Designing a Minibinder Against Staphylococcal Immunodominant Antigen B, One Change at a Time

The target is immunodominant antigen B from Staphylococcus, and the sequence used here may be one domain of it.

Target sequence: MNQMTKVVIATSLSVGALLGATSVGAQLPTDAHAATAQKAPYYTYKGVFNYKSNNALEDKNFYQALKADNFKYEGLKVGQSTRADVEKALGKDLKKYYAKKGITYYEKNDVIIGIDDHNKLVNLTLLVDKVEHSDKAIRDHVKSGEIFDAKTTQVAFYPGNSIVIKAKGSMA

The binder is a 64-residue minibinder: two helices joined by a loop.

Starting design: MEALRRMLQRILAAFNIMMFGLYVKYLRGPNPSYGSPEMMEEYREIMRDFQEDMREYRRALRAA

In silico complex, binder last:
């Protein structure tokens, strides 16, 4: 492992510890349990996610839905929905947040929305800093800082801060 | 101050988005190239942007 590789790993681990995320160690195949006897639940959320009394973070079905690509926010599905779908669901008054590597990120109601230059929704980031006990709730359900590697998305959890849902293969 | 807290949260969220993207691309992607010059340049860009954002935040904090 060269010096540059060690620097990247150390920095990522430090930021992860600060934000409550843990190492993304390459050996997590056992969390992919699509072979369970039950179909994974659907979880649909509408409205402001980042508010004090939101109980989605206490609901194990929320996490199982994320693991199985069964989560929708305002009817939007990362990796499938288009800019037109986003505008229909959230309005055209999206505040530009920043742009990088062919993706423009917008903000509305404490949700960050990344749309690529092919008008596809490739990132949905739920801020959870206002949700009561979000640090503990996430840590209780996503032990060891697991990244969920679902069929068409990848999800990272930053307890007390945010949940990042990105389309596989995107620059997001 | 709600505005300052929100500014910090947005900075941290942007950093998390970018670092997660870096990790997936170079460690878990179909063509992993961990430690490559390309990866290290992208890492430095992310760190530069984060440091610039944090300087802005610190200025806003001092002005409050």
């Amino acid at each position: 492992m060269n010096q540059m590789t060690k620097v990247v790993i150390a920095t990522s681990l430090s930021v992860g510890a600060l934000l409550g995320a843990t190492s993304v160690g390459a050996q997590l195949p056992t969390d992919a349990h699509a072979a369970t006897a039950q179909k994974a639940p659907y979880y649909t959320y509408k409205g402001v996610f980042n508010y004090k009394s939101n109980n989605a973070l206490e609901d194990k079905n929320f996490y199982q839905a994320l693991k199985a690509d069964n989560f929708k926010y305002e009817g939007l599905k990362v990796g499938q929905s288009t800019r037109a779908d986003v505008e229909k669901a959230l309005g055209k008054d999206l505040k530009k947040y920043y742009a990088k590597k062919g993706i423009t990120y917008y903000e509305k109601n404490d949700v960050i929305i990344g749309i690529d230059d092919h008008n596809k929704l490739v990132n949905l980031t739920l801020l959870v800093d206002k949700v009561e006990h979000s640090d503990k709730a996430i840590r209780d359900h996503v032990k060891s800082g697991e990244i969920f590697d679902a069929k068409t998305t990848q999800v990272a959890f930053y307890p007390g801060n945010s949940i990042v849902i990105k389309a596989k293969g995107s620059m997001a | 101050m709600e505005a300052l807290r929100r500014m910090l949260q947005r900075i941290l969220a942007a950093f998390n988005i970018m670092m997660f993207g870096l990790y997936v691309k170079y460690l878990r992607g179909p063509n992993p190239s961990y430690g490559s010059p390309e990866m290290m340049e992208e890492y430095r860009e992310i760190m530069r942007d984060f440091q610039e954002d944090m300087r802005e935040y610190r200025r806003a904090l001092r002005a409050a």

Structures and outcomes alike are computed here: a model proposes each complex and scores its interface, and nothing has been measured in a laboratory.

In the starting pose, helix 1 of the binder supplies most of the contacts. Its middle is greasy: I17 lies against target residues Y105, I112, T125 and V164, and F20 against I147, Q154, V155, A156, V164 and K166. Its beginning is charged, with E2, R5 and R6 facing target residues K130, D129, E107 and D110. Helix 2 sits to the side, where its acids E45 and D49 pair with target lysines K101 and K100. Each step below alters the current lead, which at first is this design.

The first step makes four changes together: R6H, I11V, I17L and E45L. Predicted affinity falls sharply, and the starting design remains the current lead. In the lead, R6 forms salt bridges with target E107 and D110, E45 forms one with K101, I17 fills a greasy patch, and I11 only grazes Y97. The model finds no trustworthy pose for the variant, so its new contacts cannot be read. Lost charge at 6 and 45 may contribute, but the step cannot say which change does the harm.

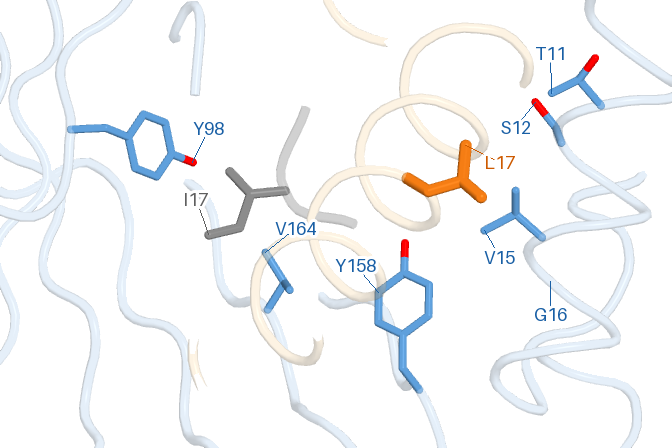
Close-up of I17L laid onto the earlier design's pose, with the old side chain gray, the new one orange and target residues, including V15, Y98 and V164, blue. Throughout, dashed lines are the polar contacts of just the one model drawn; the text goes by what most predictions agree on, which may be fewer bonds.

The next step is a single change near the start of helix 1, E2T. The variant is far inferior by the score, so the lead stands. E2 makes a salt bridge with the target's K130. Threonine carries no charge and cannot replace that pairing, which is a likely reason for the loss, though the variant's own pose is unreliable.

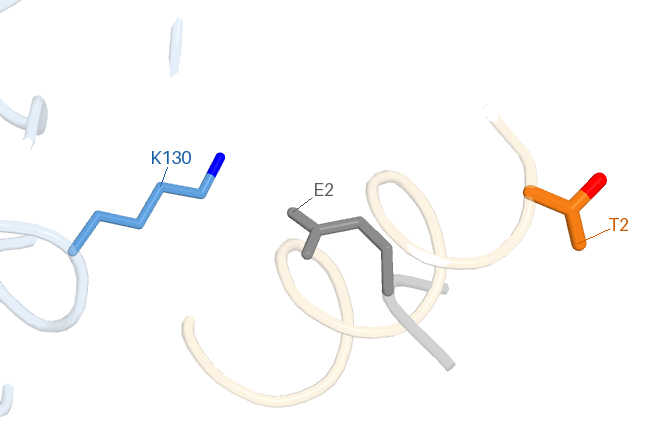
Close-up of E2T laid onto the earlier design's pose, with target residue K130.

Now R10, one helical turn or so before the greasy middle, is changed: R10I. It is predicted to bind much worse, and the lead is kept. R10 forms a salt bridge with target E107 and lies along Y97, while its backbone hydrogen-bonds to Y97. Isoleucine can offer grease but no charge, so E107 probably loses its partner. Again the model gives no dependable placement.

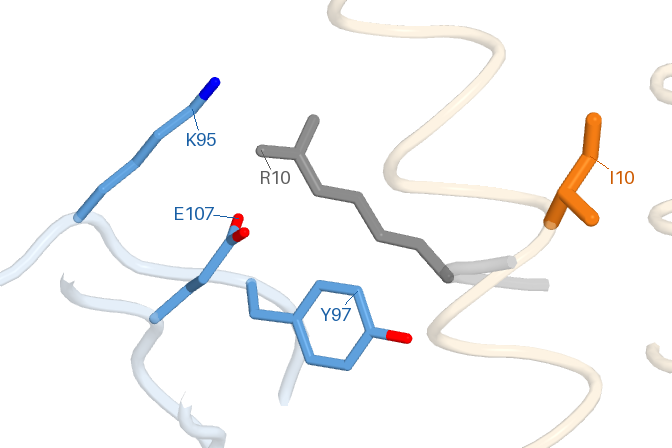
Close-up of R10I laid onto the earlier design's pose, with target residues K95, Y97 and E107.

Four changes along helix 1 follow: Q9V, L12Q, I17P and Y23S. The variant underperforms in silico by a wide margin, leaving the lead as it was. Q9 hydrogen-bonds to target N161, L12 touches L19, I17 sits in its greasy patch and Y23 rests on I147. Proline is generally a poor fit inside a helix, so I17P is a plausible culprit, but the other three changes cannot be cleared.

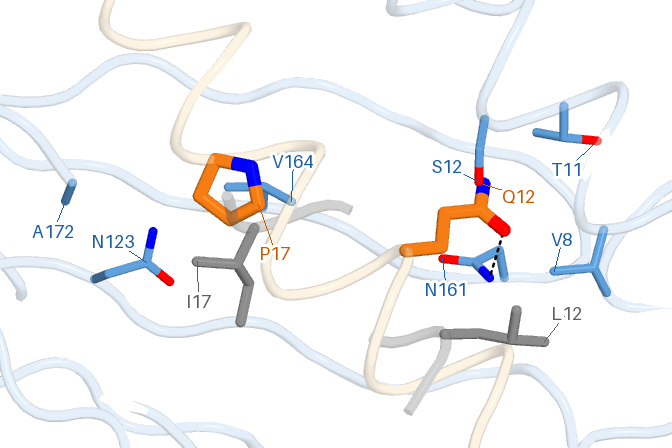
Close-up of I17P and L12Q, with target residues including T11, S12, N123 and V164.

The next change is in the binder's loop: Y34I. Predicted binding is essentially unchanged, and the starting design stays in front. Y34 hydrogen-bonds to the backbone of target T5 and lies against T5 and V8; I34 keeps only a slight touch on T5. Elsewhere, Y23 gains contact with P29 and E45 with K100. The lost tyrosine contacts seem to matter little, or the gains offset them.

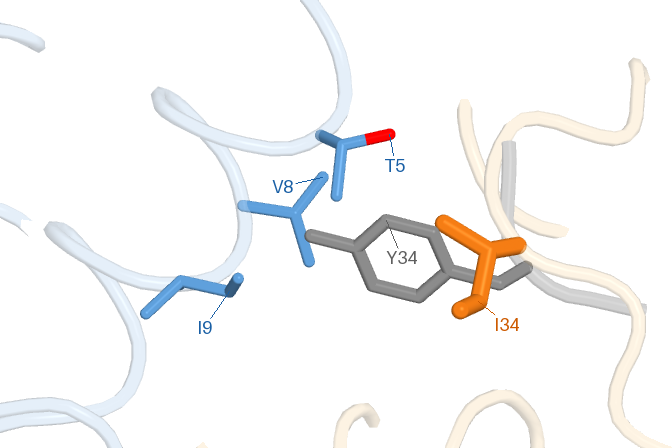
Close-up of Y34I, with target residues T5, V8 and I9.

Another group falls on helix 1: R6Q, R10Q, F15Y and F20H. Predicted binding is greatly reduced, and the lead does not move. The two arginines share target E107, and glutamine, though polar, has no charge to pair with it. F15 touches V15, and F20 covers a broad, mostly greasy patch. With no reliable pose, the cost cannot be divided among the four, though R10I alone has already shown that position 10 is sensitive.

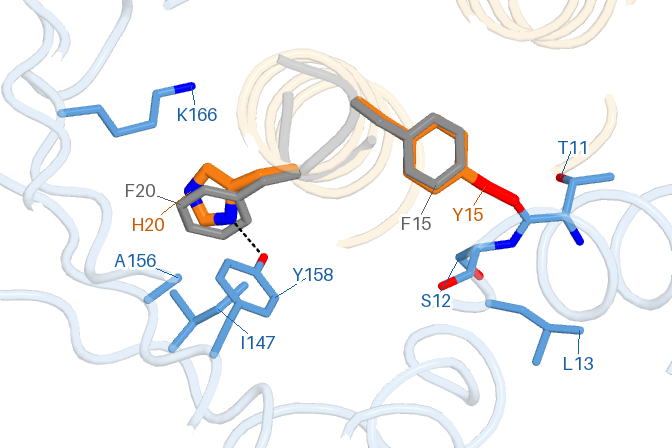
Close-up of F20H and F15Y, with target residues including S12, I147, A156 and K166.

Position 14, on the face of helix 1 toward the target's strands, is changed alone: A14M. The variant is predicted to bind better and becomes the current lead. A14 already rests on target Y97 and Y98; M14 keeps both and reaches Y105. The longer, greasy side chain probably gives these tyrosines more surface to meet. The pose also shifts, and on helix 2 E42 gains a salt bridge with K101 and D49 a hydrogen bond to Y98.

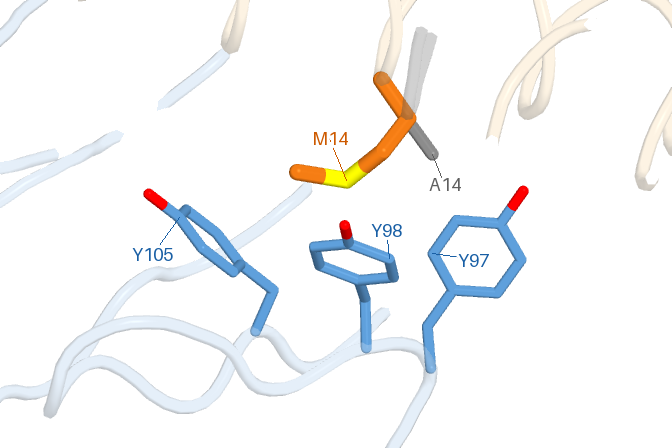
Close-up of A14M, with target residues Y97, Y98 and Y105.

From this new lead, four changes are made: E2R, R5Y, E45Y and M47W. The result is far inferior by the score, and the A14M design stays in the lead. E2 pairs with target K130, R5 with D129 and E45 with K100, while M47 has no steady contact. E2R would set a positive charge near a lysine, a likely source of repulsion. The other changes may also contribute, and no pose can be trusted to decide.

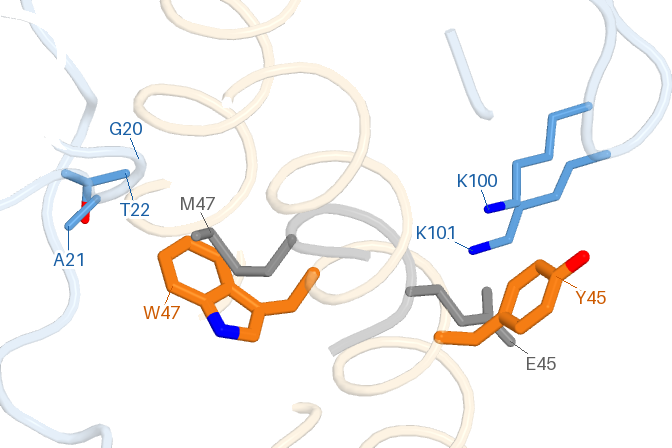
Close-up of M47W and E45Y laid onto the earlier design's pose, with target residues including K100 and K101.

A single change late in helix 2 comes next: R58Y. Predicted affinity drops steeply, and the lead is retained. R58 has no steady contact with the target, and the variant has no reliable pose, so the contacts do not explain this result.

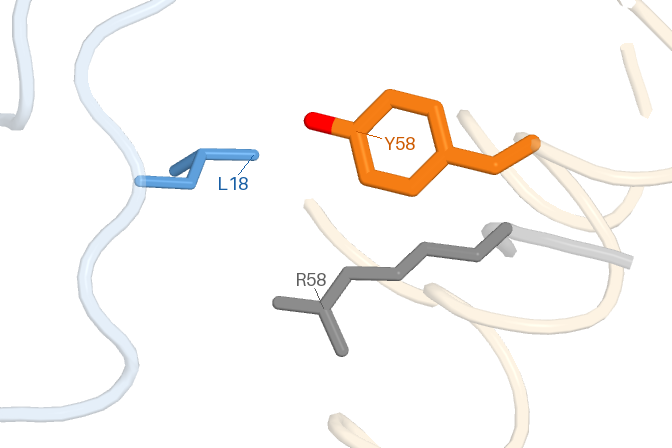
Close-up of R58Y laid onto the earlier design's pose, with target residue L18.

The next group spans both helices: R5W, A13L, D49I and F50N. Against the lead it is predicted to bind much worse, so nothing is carried forward. R5 and D49 form salt bridges with target D129 and K100, A13 lightly touches I112, L127, N161 and S162, and F50 makes no steady contact. Two charged partners disappear at once, which may be part of the cost, but the four changes remain entangled.

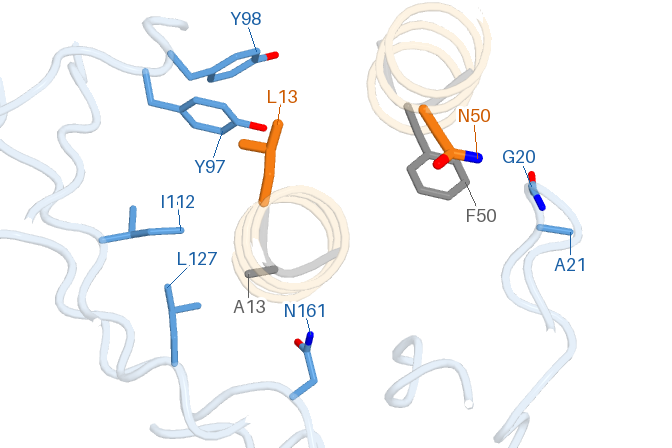
Close-up of A13L and F50N laid onto the earlier design's pose, with target residues including Y97, Y98, I112 and L127.

One small change in helix 1 is M19L. It underperforms heavily in silico, and the A14M design still leads. M19 has no steady target contact in that lead, and leucine is also greasy. Nothing in the contacts accounts for so large a fall.

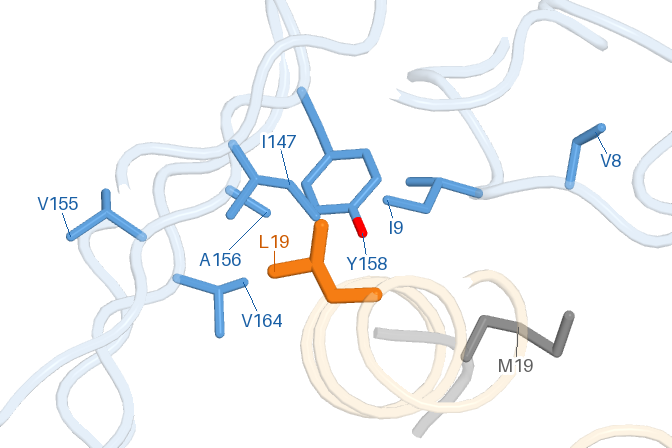
Close-up of M19L laid onto the earlier design's pose, with target residues including I147, V155, A156 and V164.

Around the end of helix 1 and beyond, four changes are combined: Y23M, K25F, R28A and Y57I. Predicted affinity falls by a large amount, and the lead holds. Y23 lies against target L28 and I147, R28 forms a salt bridge with D149, K25 sits near the like-charged K101, and Y57 touches nothing steadily. Alanine cannot keep the charge pairing with D149, a possible contributor that this mixed step does not isolate.

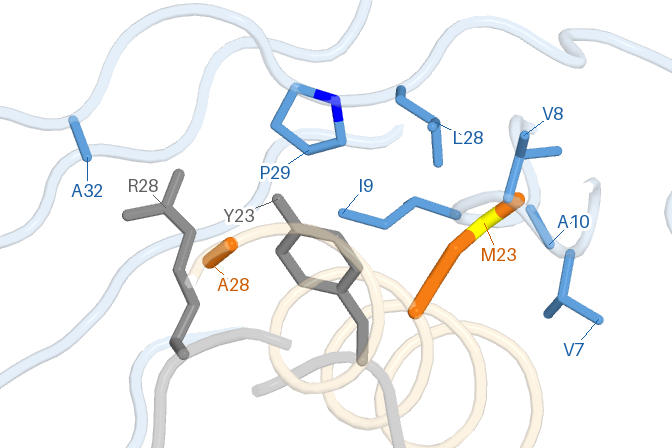
Close-up of R28A and Y23M laid onto the earlier design's pose, with target residues including L28, P29 and A32.

Another group of four is G21A, V24D, Q51R and E52R. Its predicted binding is about the same as the lead's, so the lead is not replaced. V24 rests on target Q154 and K166; D24 hydrogen-bonds to Q154 and forms a salt bridge with K166. A21 makes light contacts with K166, M171 and A172, R52 grazes Y98, and R51 has no steady contact. The pose shifts, Y23 gains a hydrogen bond to D31, and N16 loses its backbone hydrogen bond to Y158. An acid suits a lysine, but any benefit may be offset elsewhere.

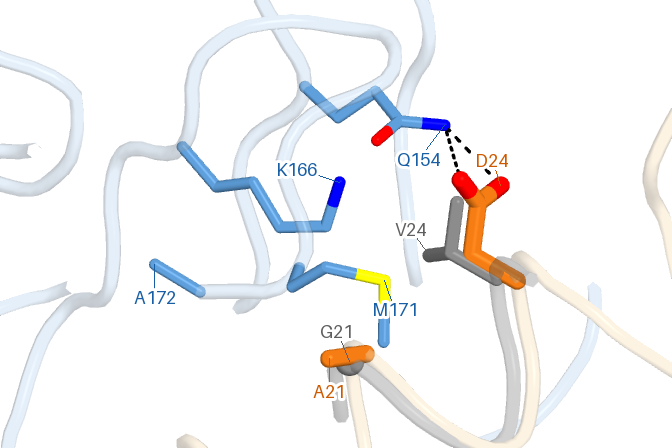
Close-up of V24D and G21A, with target residues Q154, K166, M171 and A172.

Next, M18Y alters a residue on the strand-facing side of helix 1. This variant is inferior by the score, a plain loss, and the lead continues. M18 lies against target Y98 and Y105, whereas Y18 leaves both and rests on K100. The bulkier, more polar tyrosine probably does not fit methionine's place. The pose shifts too: R28 gains a hydrogen bond to the backbone of P29, while D49 loses its own to Y98.

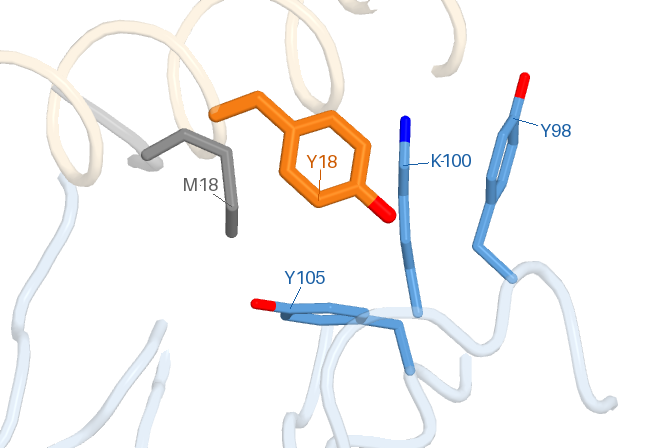
Close-up of M18Y, with target residues Y98, K100 and Y105.

Position 9 is then changed alone: Q9R. The variant is predicted to bind far worse, and the A14M design keeps its place. Q9 lies against target D129 and N161 and hydrogen-bonds to N161, including its backbone. Arginine's positive charge might seem suited to D129, but its greater size may not be accommodated here. No dependable pose is available to check.

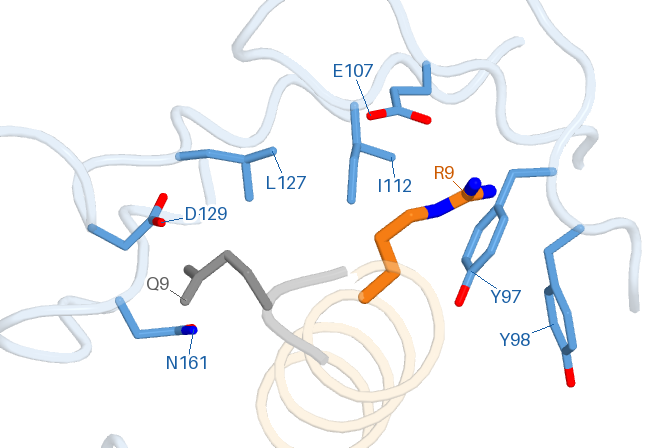
Close-up of Q9R laid onto the earlier design's pose, with target residues including E107, D129 and N161.

A final group combines Q9N, G21A, D53M and R58Y. It outperforms the lead in silico, and all four changes are carried forward with A14M. N9 hydrogen-bonds to both D129 and N161 of the target, and its backbone hydrogen-bonds to N161. A21 makes light contacts with K166, M171 and A172, M53 gains contact with Y98, and Y58 touches nothing steadily. The pose shifts, costing R5 its salt bridge with D129 and M18 its contact with Y105. Asparagine's short polar side chain seems to suit position 9, but the step does not isolate its effect. Notably, R58Y alone scored far worse earlier, so its effect appears to depend on its surroundings.

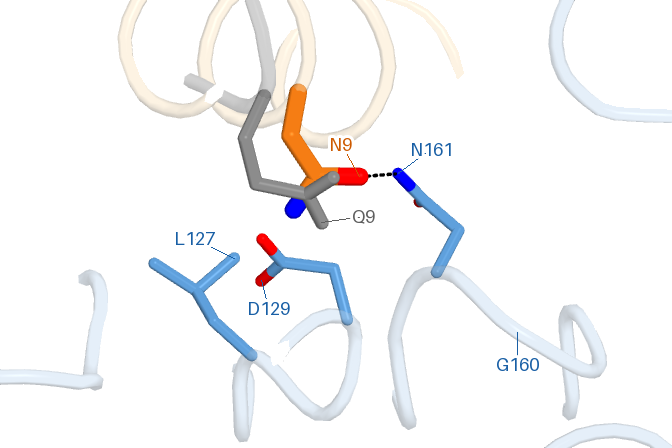
Close-up of Q9N, with target residues L127, D129, G160 and N161.

This last variant is the best design overall, and its predicted binding is far better than the starting design's.

Final design: MEALRRMLNRILAMFNIMMFALYVKYLRGPNPSYGSPEMMEEYREIMRDFQEMMREYYRALRAA

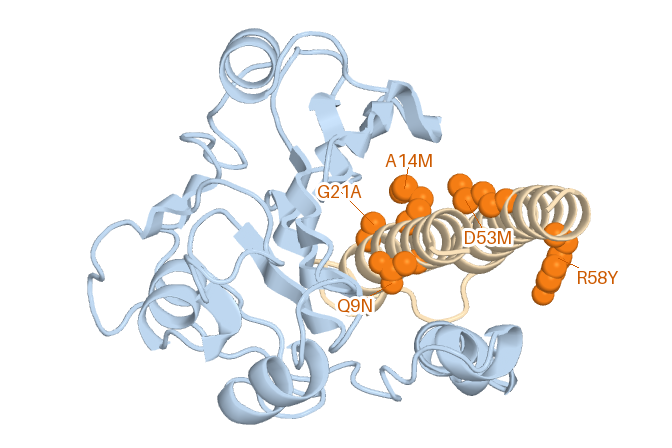
The whole final complex, with the target pale blue, the binder pale orange and the side chains that differ from the start shown as orange spheres.

Taken together, the predictions favor a binder whose first helix lays a greasy stripe across the target's strands, with polar and charged groups around it. The clearest lesson is at position 14, where methionine, tested alone, improves on alanine against Y97, Y98 and Y105. Position 18 also favors methionine over tyrosine. I17 and F20 cover the greasy heart of the site in the final pose; every group that altered them scored far worse, though never in isolation.

Charge should match the target's own. An arginine at position 10 answers E107, and losing it alone is costly. An acid at position 2 is favored in the starting design, although the final pose shows no contact for it. On helix 2, E42 and D49 answer K101 and K100, and acids there are a sensible choice, if not one proved by single changes. Position 9 favors a modest polar side chain near D129 and N161: asparagine appears in the best design, while arginine alone fares badly.

The predictions advise against proline within helix 1, uncharged replacements for paired residues, and positive charge facing K130, though the first and last rest on mixed groups. The loop position 34 looks more forgiving. Finally, M19L and R58Y warn that a residue without steady target contact is not necessarily free to change.